Engineer: The starting design is an 84-residue minibinder against a DUF6285 domain-containing protein from Pseudomonadota, possibly just one domain of it.

Target sequence: MNREEEMLSAEVSTDSLLSAVKSFLIESAAPHLEGRDRFNARVAANVLGIIQREQTIRPALQTLDQDAAARWLPDLDADANIVQQLSLALARREIENESGIFDYLKARQLLVTAINNPKYASRAIAKQRWQSN

Starting binder: SKKEKIQKIIEIVYEIAEKIEKLSPEERISIDFEDGEEILNKLYDEEDDEDIKEILDIVLFLFIGDDLLDFILILGLLENLLKN

This is the structural model for those sequences.
């Protein structure tokens, strides 16, 4: 690995590298492509955006799920799927605090959509409604 | 009735899940969902029950979330509510 590559790696965040490739795909490559190749270039750029947001947001999502497990599933095995077990507990009526479940669902969906599609119009509207409660 | 409203919402959730399951991974990333959004917003505007409105807001995000775990969780909650 040459010295220039080492310096670039040490000073440039993963987020900045992904942004540079995204910008290339959208601003440089896609306008010179046609049909499926153009579509695929834009899909690739969207995938990079998802990866960027997942790296930033996934820890908060994991913390949210872990807090939910501590609250509603105290005996859960470390390898178990928290959301799946919450669904089973709800269906079995083992969980009684429905308002807390709604708060968890809302928070979870805000994080998931922040990763997958943060600019979807209904997200902004629902987010504002939930804050006004 | 409240049970009829919940049953209608369950049908919408299954329709969203079926649409997502038929999509390739590439298509799921690029989804532009208008018809479901319009239906859900109309139901929300017409609804007086705050619990049903809250469910409708949560369901609105299922199509764009692309996370089957949220579908499973919401279906578990809806099943719980339907039996009441």
């Amino acid at each position: 690995m040459n010295r220039e590559e080492e310096m670039l790696s040490a000073e440039v965040s993963t987020d900045s590298l992904l942004s540079a490739v995204k910008s290339f795909l959208i601003e440089s490559a896609a306008p010179h492509l046609e049909g499926r190749d153009r579509f695929n270039a834009r899909v690739a750029a969207n995938v990079l955006g998802i990866i960027q947001r997942e790296q930033t947001i996934r820890p908060a999502l994991q913390t949210l799920d872990q807090d939910a497990a501590a609250r509603w599933l105290p005996d859960l095995d470390a390898d178990a799927n928290i959301v799946q077990q919450l669904s089973l507990a709800l269906a079995r009526r083992e969980i009684e605090n429905e308002s807390g479940i709604f708060d968890y669902l809302k928070a979870r969906q805000l994080l998931v959509t922040a990763i997958n599609n943060p600019k979807y119009a209904s997200r902004a509207i629902a987010k504002q409604r939930w804050q006004s409660n | 009735s409240k049970k009829e409203k919940i049953q209608k919402i369950i049908e919408i959730v299954y329709e969203i899940a079926e649409k997502i399951e038929k999509l390739s991974p590439e298509e799921r990333i690029s989804i532009d969902f208008e018809d479901g959004e319009e239906i859900l917003n109309k139901l929300y505007d017409e609804e007086d029950d705050e619990d049903i409105k809250e469910i409708l807001d949560i369901v609105l995000f299922l199509f764009i979330g692309d996370d089957l775990l949220d579908f499973i969780l919401i279906l578990g909650l809806l099943e719980n509510l339907l039996k009441n």

How does it sit?

Analyst: All structures and binding outcomes here are computational predictions, not experimental measurements. The binder rests mainly on its helices 4 and 5. Its I55, I58, L73 and L77 cover a nonpolar target patch around F102 and L105, while its F61 lies between target Q109 and W130. Binder E54, D57, D67 and D70 form salt bridges with target K106, R129 and R108. Further out, binder I29 touches target V47, and the binder's tail reaches target R93.

Engineer: The first step pairs E54G in helix 4 with L69Q in helix 5. What happens?

Analyst: The modelled interaction stays about level. Glycine gives up the salt bridge to target K106 and most of the contact with F102. Glutamine still touches target V83 and adds a hydrogen bond to R108. A loss and a gain may be cancelling, and neither edit is kept.

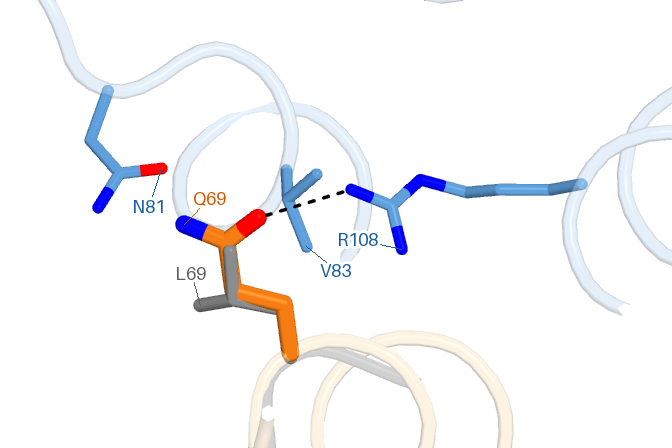
L69Q near target N81, V83 and R108, with the old side chain gray, the new one orange and the target's residues blue. These views use one predicted model apiece and draw its polar contacts as dashes; only those that persist from model to model count as bonds in the text.

Engineer: What about I74H, in helix 5?

Analyst: It weakens the modelled interaction and is dropped. The isoleucine only grazes target L105 and Q109, yet with histidine there is no reliable placement for the binder. Such light contact explains little, though a polar ring might disturb the binder's own packing.

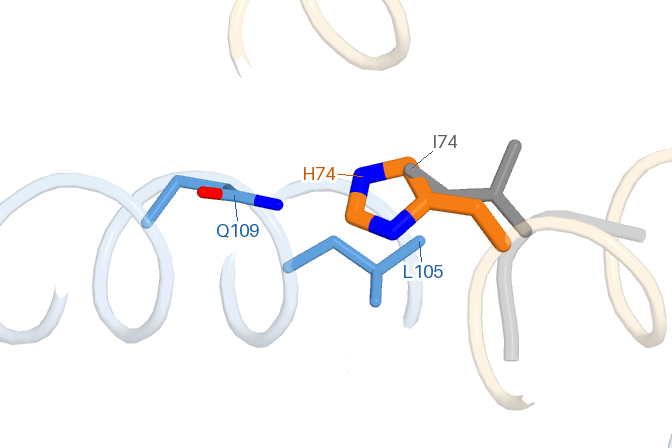
I74H with target L105 and Q109.

Engineer: And F61H, in helix 4?

Analyst: The modelled interaction hardly changes, so phenylalanine stays. Histidine keeps the contacts with target S122, A126 and W130 and loses those with Q109, T113 and R123. It also hydrogen-bonds to the backbone of S122, which may compensate for the smaller ring.

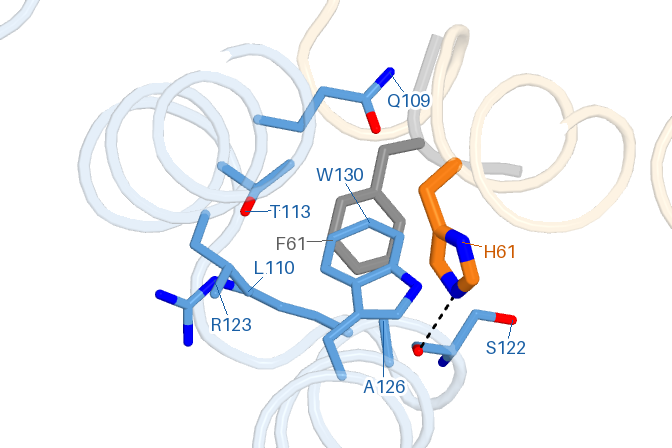
F61H among target Q109, S122, A126 and W130.

Engineer: How does I55F fare, in the same helix?

Analyst: The modelled interaction gets weaker, and the edit is discarded. Isoleucine rests against target F102, whereas the phenylalanine version has no dependable bound arrangement. Both are hydrophobic, so the likely problem is fitting a larger, rigid ring.

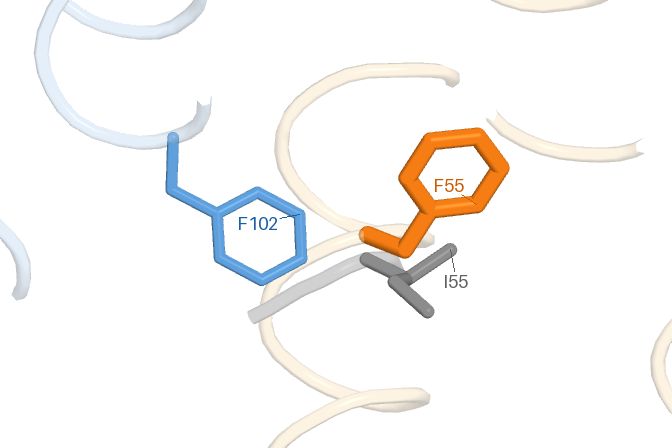
I55F beside target F102.

Engineer: What does D66H do, in the loop between helices 4 and 5?

Analyst: It strengthens the modelled interaction and enters the working design. The aspartate only brushes target N116, and histidine makes no lasting contact. Elsewhere, binder I64 gains target R123 while binder L73 loses target L86. The effect may be indirect, perhaps from removing a charge in an acidic loop.

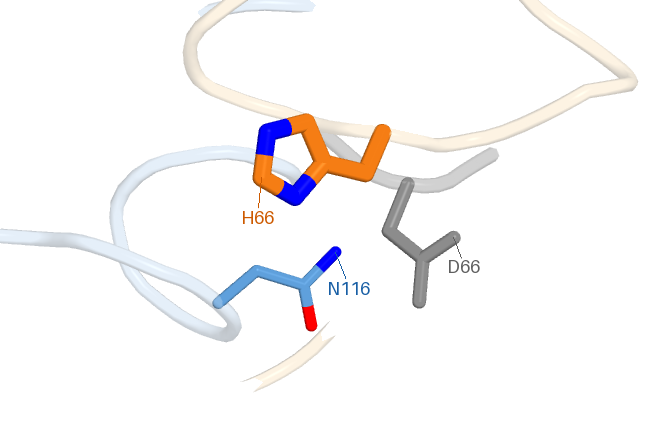
D66H near target N116.

Engineer: Next is L73I, in helix 5.

Analyst: That gives a weaker modelled interaction, so leucine remains. It nestles against target V83, Y104 and L105, and with isoleucine the binder cannot be placed with confidence. The two are the same size, but isoleucine branches closer to the backbone, which suggests that shape matters here.

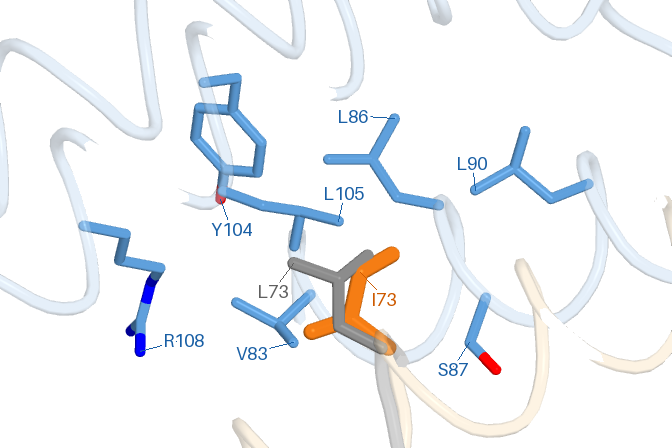
L73I among target V83, Y104 and L105.

Engineer: What if F61A is combined with the loop edit D67N?

Analyst: The modelled interaction weakens, and neither is kept. Alanine removes a ring that spans target Q109, L110, T113, R123, A126 and W130. Asparagine removes the charge that pairs with target R108. No trustworthy bound structure emerges, and this step alone cannot separate the two effects.

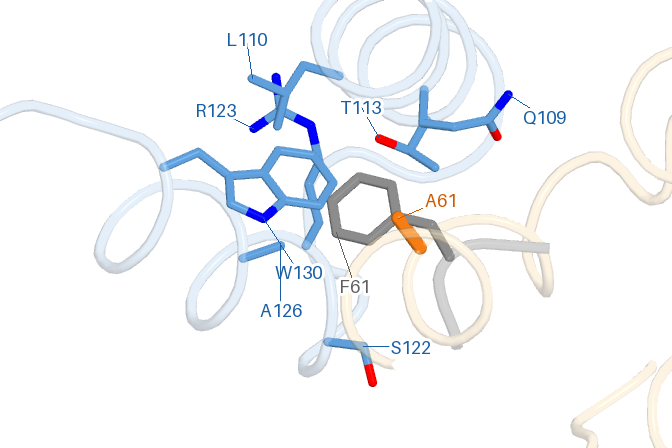
F61A among target Q109, T113, A126 and W130.

Engineer: Then what about D67N alone?

Analyst: The modelled interaction is essentially unchanged, and the edit is not taken up. Asparagine loses the salt bridge to target R108 but still touches V112. That bridge looks dispensable, perhaps because binder D70 also pairs with R108. This points to F61A as the likelier cause of the previous loss.

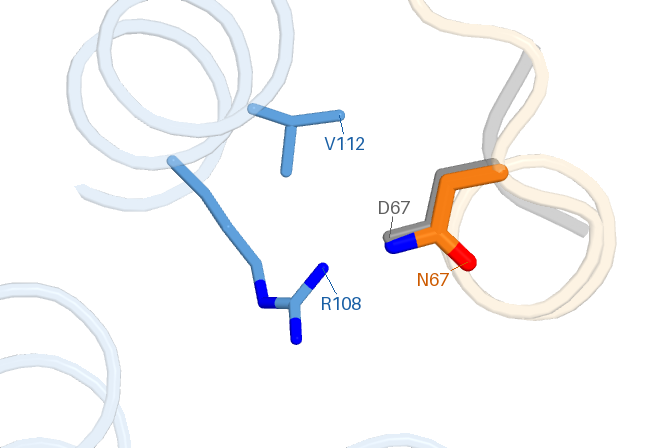
D67N with target R108 and V112.

Engineer: How about I64Q in helix 4 with L73Q in helix 5?

Analyst: The modelled interaction becomes much weaker, and both are rejected. Binder I64 normally lies against target T113, N117, Y120, S122 and R123, and binder L73 against target V83, Y104 and L105. With glutamines, the binder finds no convincing position. Burying polar amides is probably costly, though the share of each edit is unknown.

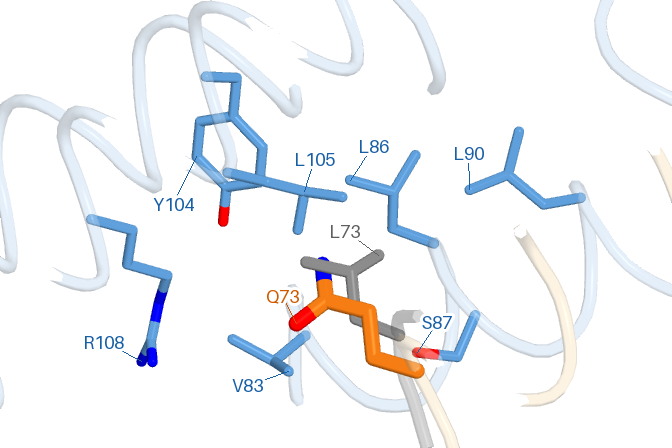
L73Q among target V83, Y104 and L105.

Engineer: What comes of F61T?

Analyst: There is little change in the modelled interaction, so the working design stands. Threonine covers much less surface than the ring, but it still touches target Q109 and W130 and hydrogen-bonds to Q109. As with histidine, polar bonding may make up for lost packing.

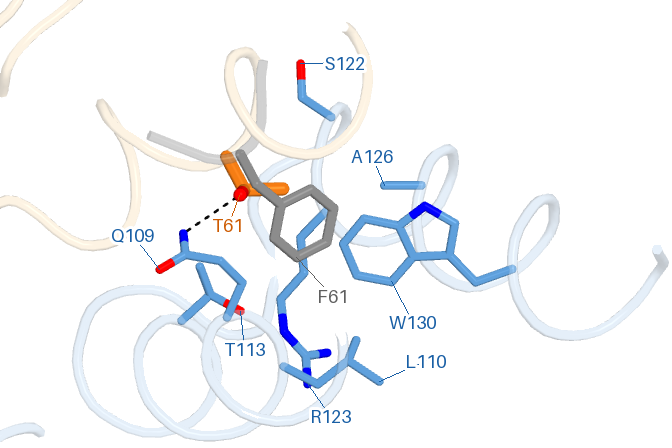
F61T with target Q109, A126 and W130.

Engineer: And I58E with G65A, both in helix 4?

Analyst: Together they make the modelled interaction far weaker and are dropped. Binder I58 sits on target F102, L105 and K106, and the backbone of binder G65 hydrogen-bonds to target N116. The edited binder has no reliable placement. Glutamate may bury a charge on a greasy patch, and alanine may crowd a close backbone approach, so either could be responsible.

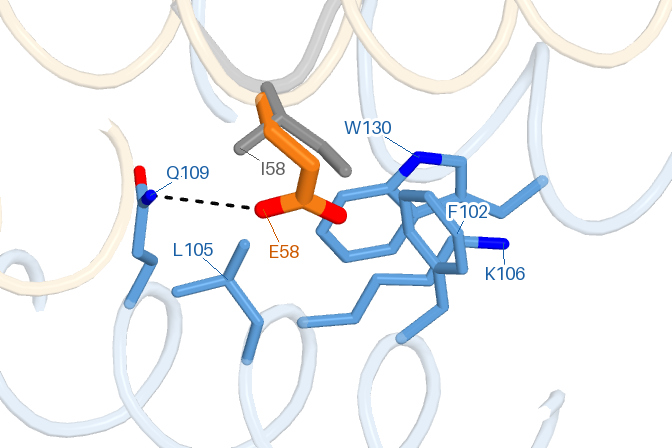
I58E with target F102, L105 and K106.

Engineer: What happens with L60I in helix 4 and D67E in the loop?

Analyst: The modelled interaction gets stronger, and both join the working design. Leucine only skims target S122 and R129, and isoleucine makes no consistent contact. Glutamate keeps target V112 but loses the bridge to R108. Binder D70 gains packing and a hydrogen bond with target Q109, while binder I58 loses its backbone bond to that residue. A local rearrangement may help, but neither edit can take the credit alone.

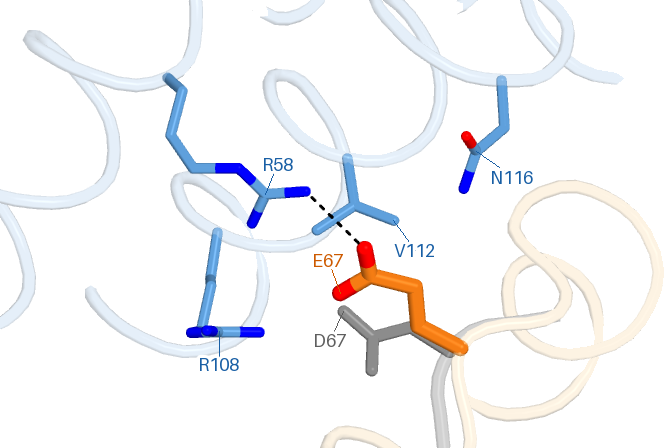
D67E with target R108, V112 and N116.

Engineer: What about N84D, at the binder's C-terminus?

Analyst: The modelled interaction holds steady, so it is not adopted in this step. A hydrogen bond to target R93 becomes a salt bridge, while binder I64 loses contact with target R123. A charge pair at a chain end may add little because water competes for it.

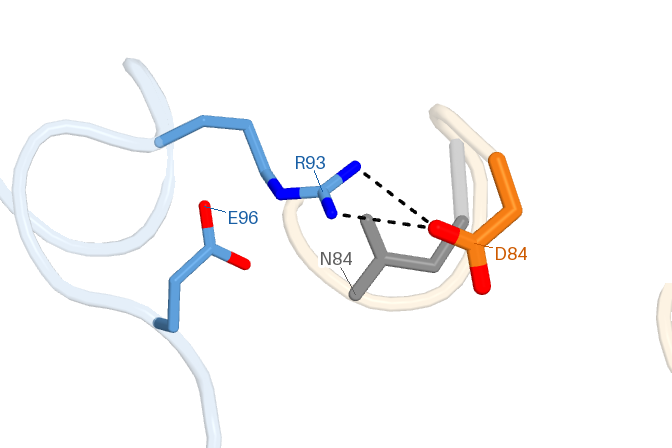
N84D near target R93 and E96.

Engineer: And E26V, in helix 2?

Analyst: A stronger modelled interaction results, and valine is carried forward. Glutamate and valine both make only glancing contact with target V43, so the contacts do not explain the gain. An uncharged side chain may simply suit that nonpolar neighbour better.

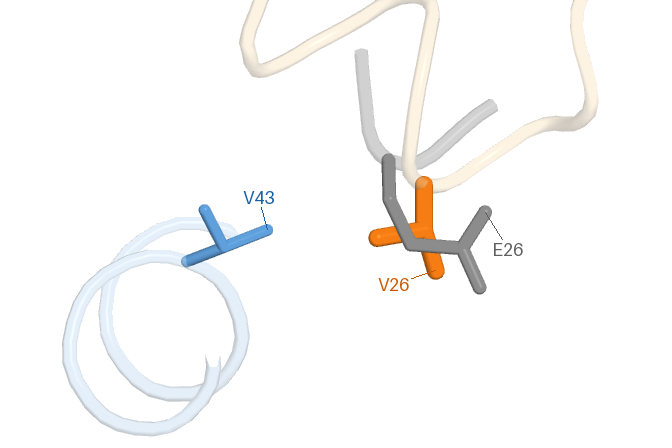
E26V beside target V43.

Engineer: How do G76D and K83Q fare, both in helix 5?

Analyst: The modelled interaction weakens sharply, and neither is retained. Glycine has little contact with target S87, L90 and A91, whereas aspartate presses on S87 and A91 and hydrogen-bonds to S87. Glutamine, like lysine, stays against target R93. Elsewhere, binder Y44 loses a hydrogen bond to target R129, binder E67 loses a bridge to target R58, and binder E54 ends up near the like-charged target D103. One reading is that filling the space beside glycine shifts the binder, although K83Q may contribute.

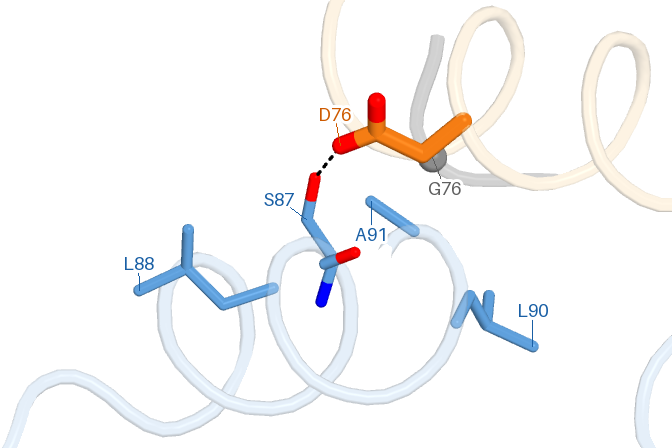
G76D with target S87, L90 and A91.

Engineer: What if N84D returns alongside L62M, in helix 4?

Analyst: The pair strengthens the modelled interaction and goes into the working design. Methionine settles against target Q109, which leucine only grazes. Aspartate bridges to target R93, where asparagine by now has no stable contact. Binder I64 and G76 also gain backbone hydrogen bonds with target N117 and A91, respectively. The earlier result for N84D hints that methionine matters, but the background has changed since then.

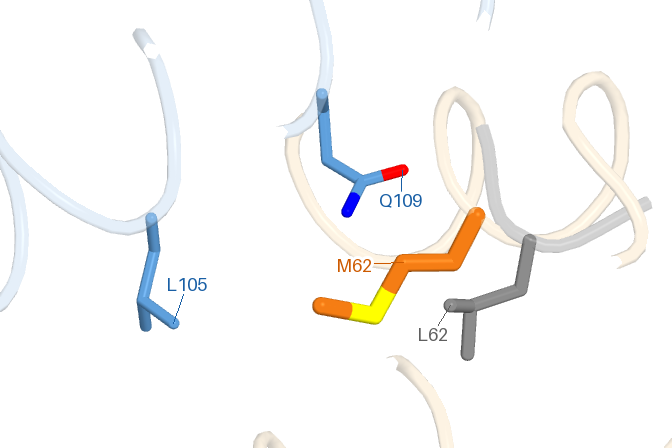
L62M with target L105 and Q109.

Engineer: What does F61I do?

Analyst: It makes the modelled interaction stronger, so isoleucine is kept. It retains target Q109, A126 and W130, adds S122, and gives up L110, T113, R123 and K127. Binder D57 also gains packing against target R129. Since histidine and threonine are tolerated too, the site seems not to need a large ring, and a compact hydrophobic side chain may fit more comfortably.

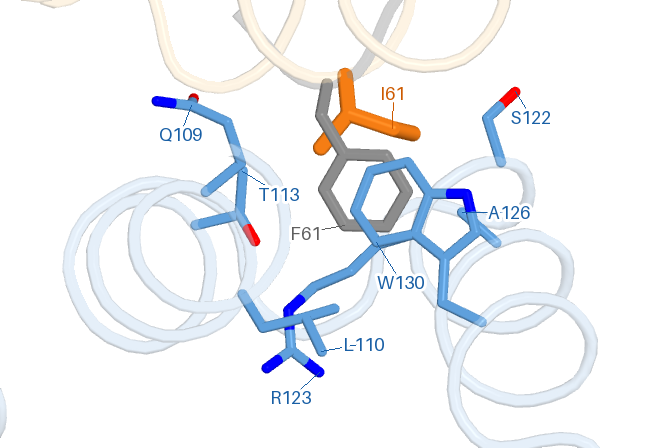
F61I among target Q109, S122, A126 and W130.

Engineer: And M62Q?

Analyst: The modelled interaction stays much the same, and methionine remains. Both side chains lie against target Q109, which suggests that a long, flexible shape matters more here than hydrophobicity.

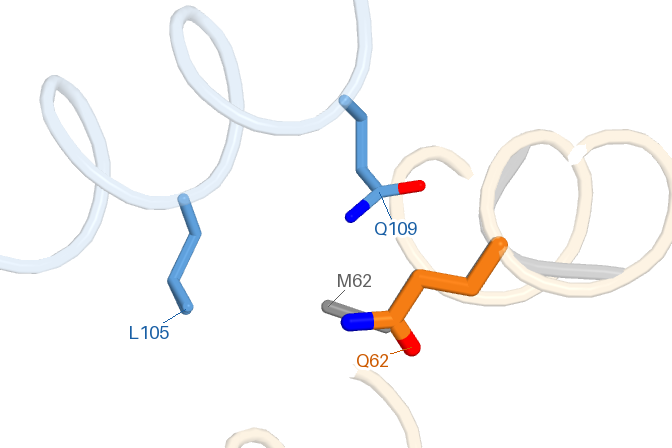
M62Q with target L105 and Q109.

Engineer: What about I29T, in helix 2?

Analyst: It leaves the modelled interaction about where it is and is not kept. Threonine preserves packing on target V47 and I50, and packing on N46 gives way to a backbone hydrogen bond. Its similar branched shape may be enough at this outlying patch.

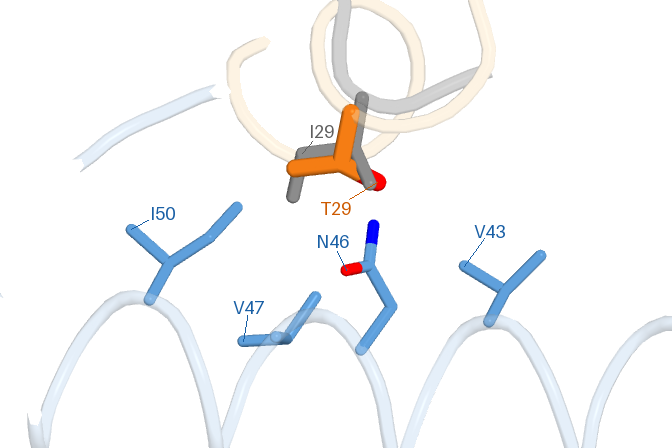
I29T with target N46, V47 and I50.

Engineer: Which design comes out best overall?

Analyst: The working design with E26V, L60I, F61I, L62M, D66H, D67E and N84D. Its modelled interaction is much stronger than that of the start, and its interface is predicted with confidence.

Final binder: SKKEKIQKIIEIVYEIAEKIEKLSPVERISIDFEDGEEILNKLYDEEDDEDIKEILDIVIIMFIGHELLDFILILGLLENLLKD

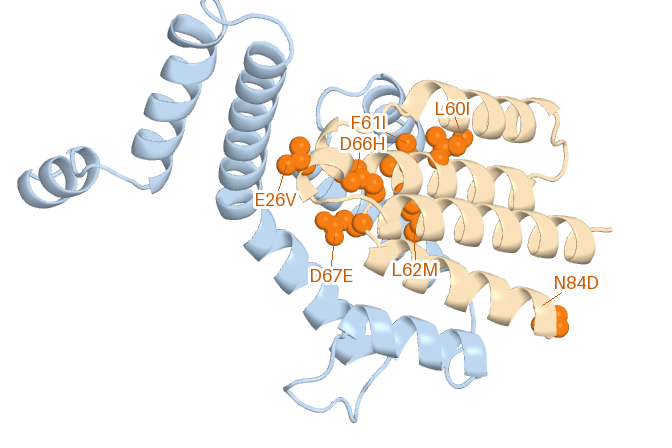
The whole final complex, with the target pale blue, the binder pale orange and the side chains that differ from the start as orange spheres.

Engineer: So what does this target want from a binder?

Analyst: The predictions favor well-fitted aliphatic side chains on helices 4 and 5. That means binder I55 and I58 against target F102, L73 against target V83 and L105, and I64 against target T113 and Y120. At binder position 61, facing target Q109 and W130, isoleucine is preferred. Methionine or glutamine suits position 62.

Around that core, the favored design pairs binder E54, D57, D70 and D84 with target K106, R129, R108 and R93, respectively, although an individual salt bridge need not improve predicted binding. It also favors valine over glutamate at binder position 26 and histidine over aspartate at 66, for reasons the contacts leave open.

The predictions argue against phenylalanine at binder position 55, isoleucine at 73, histidine at 74 and probably alanine at 61. With less certainty, because the evidence comes from paired edits, they favor avoiding polar or charged side chains at 58, 64 and 73, and keeping glycine at 65 and 76, where the binder's backbone hydrogen-bonds to the target.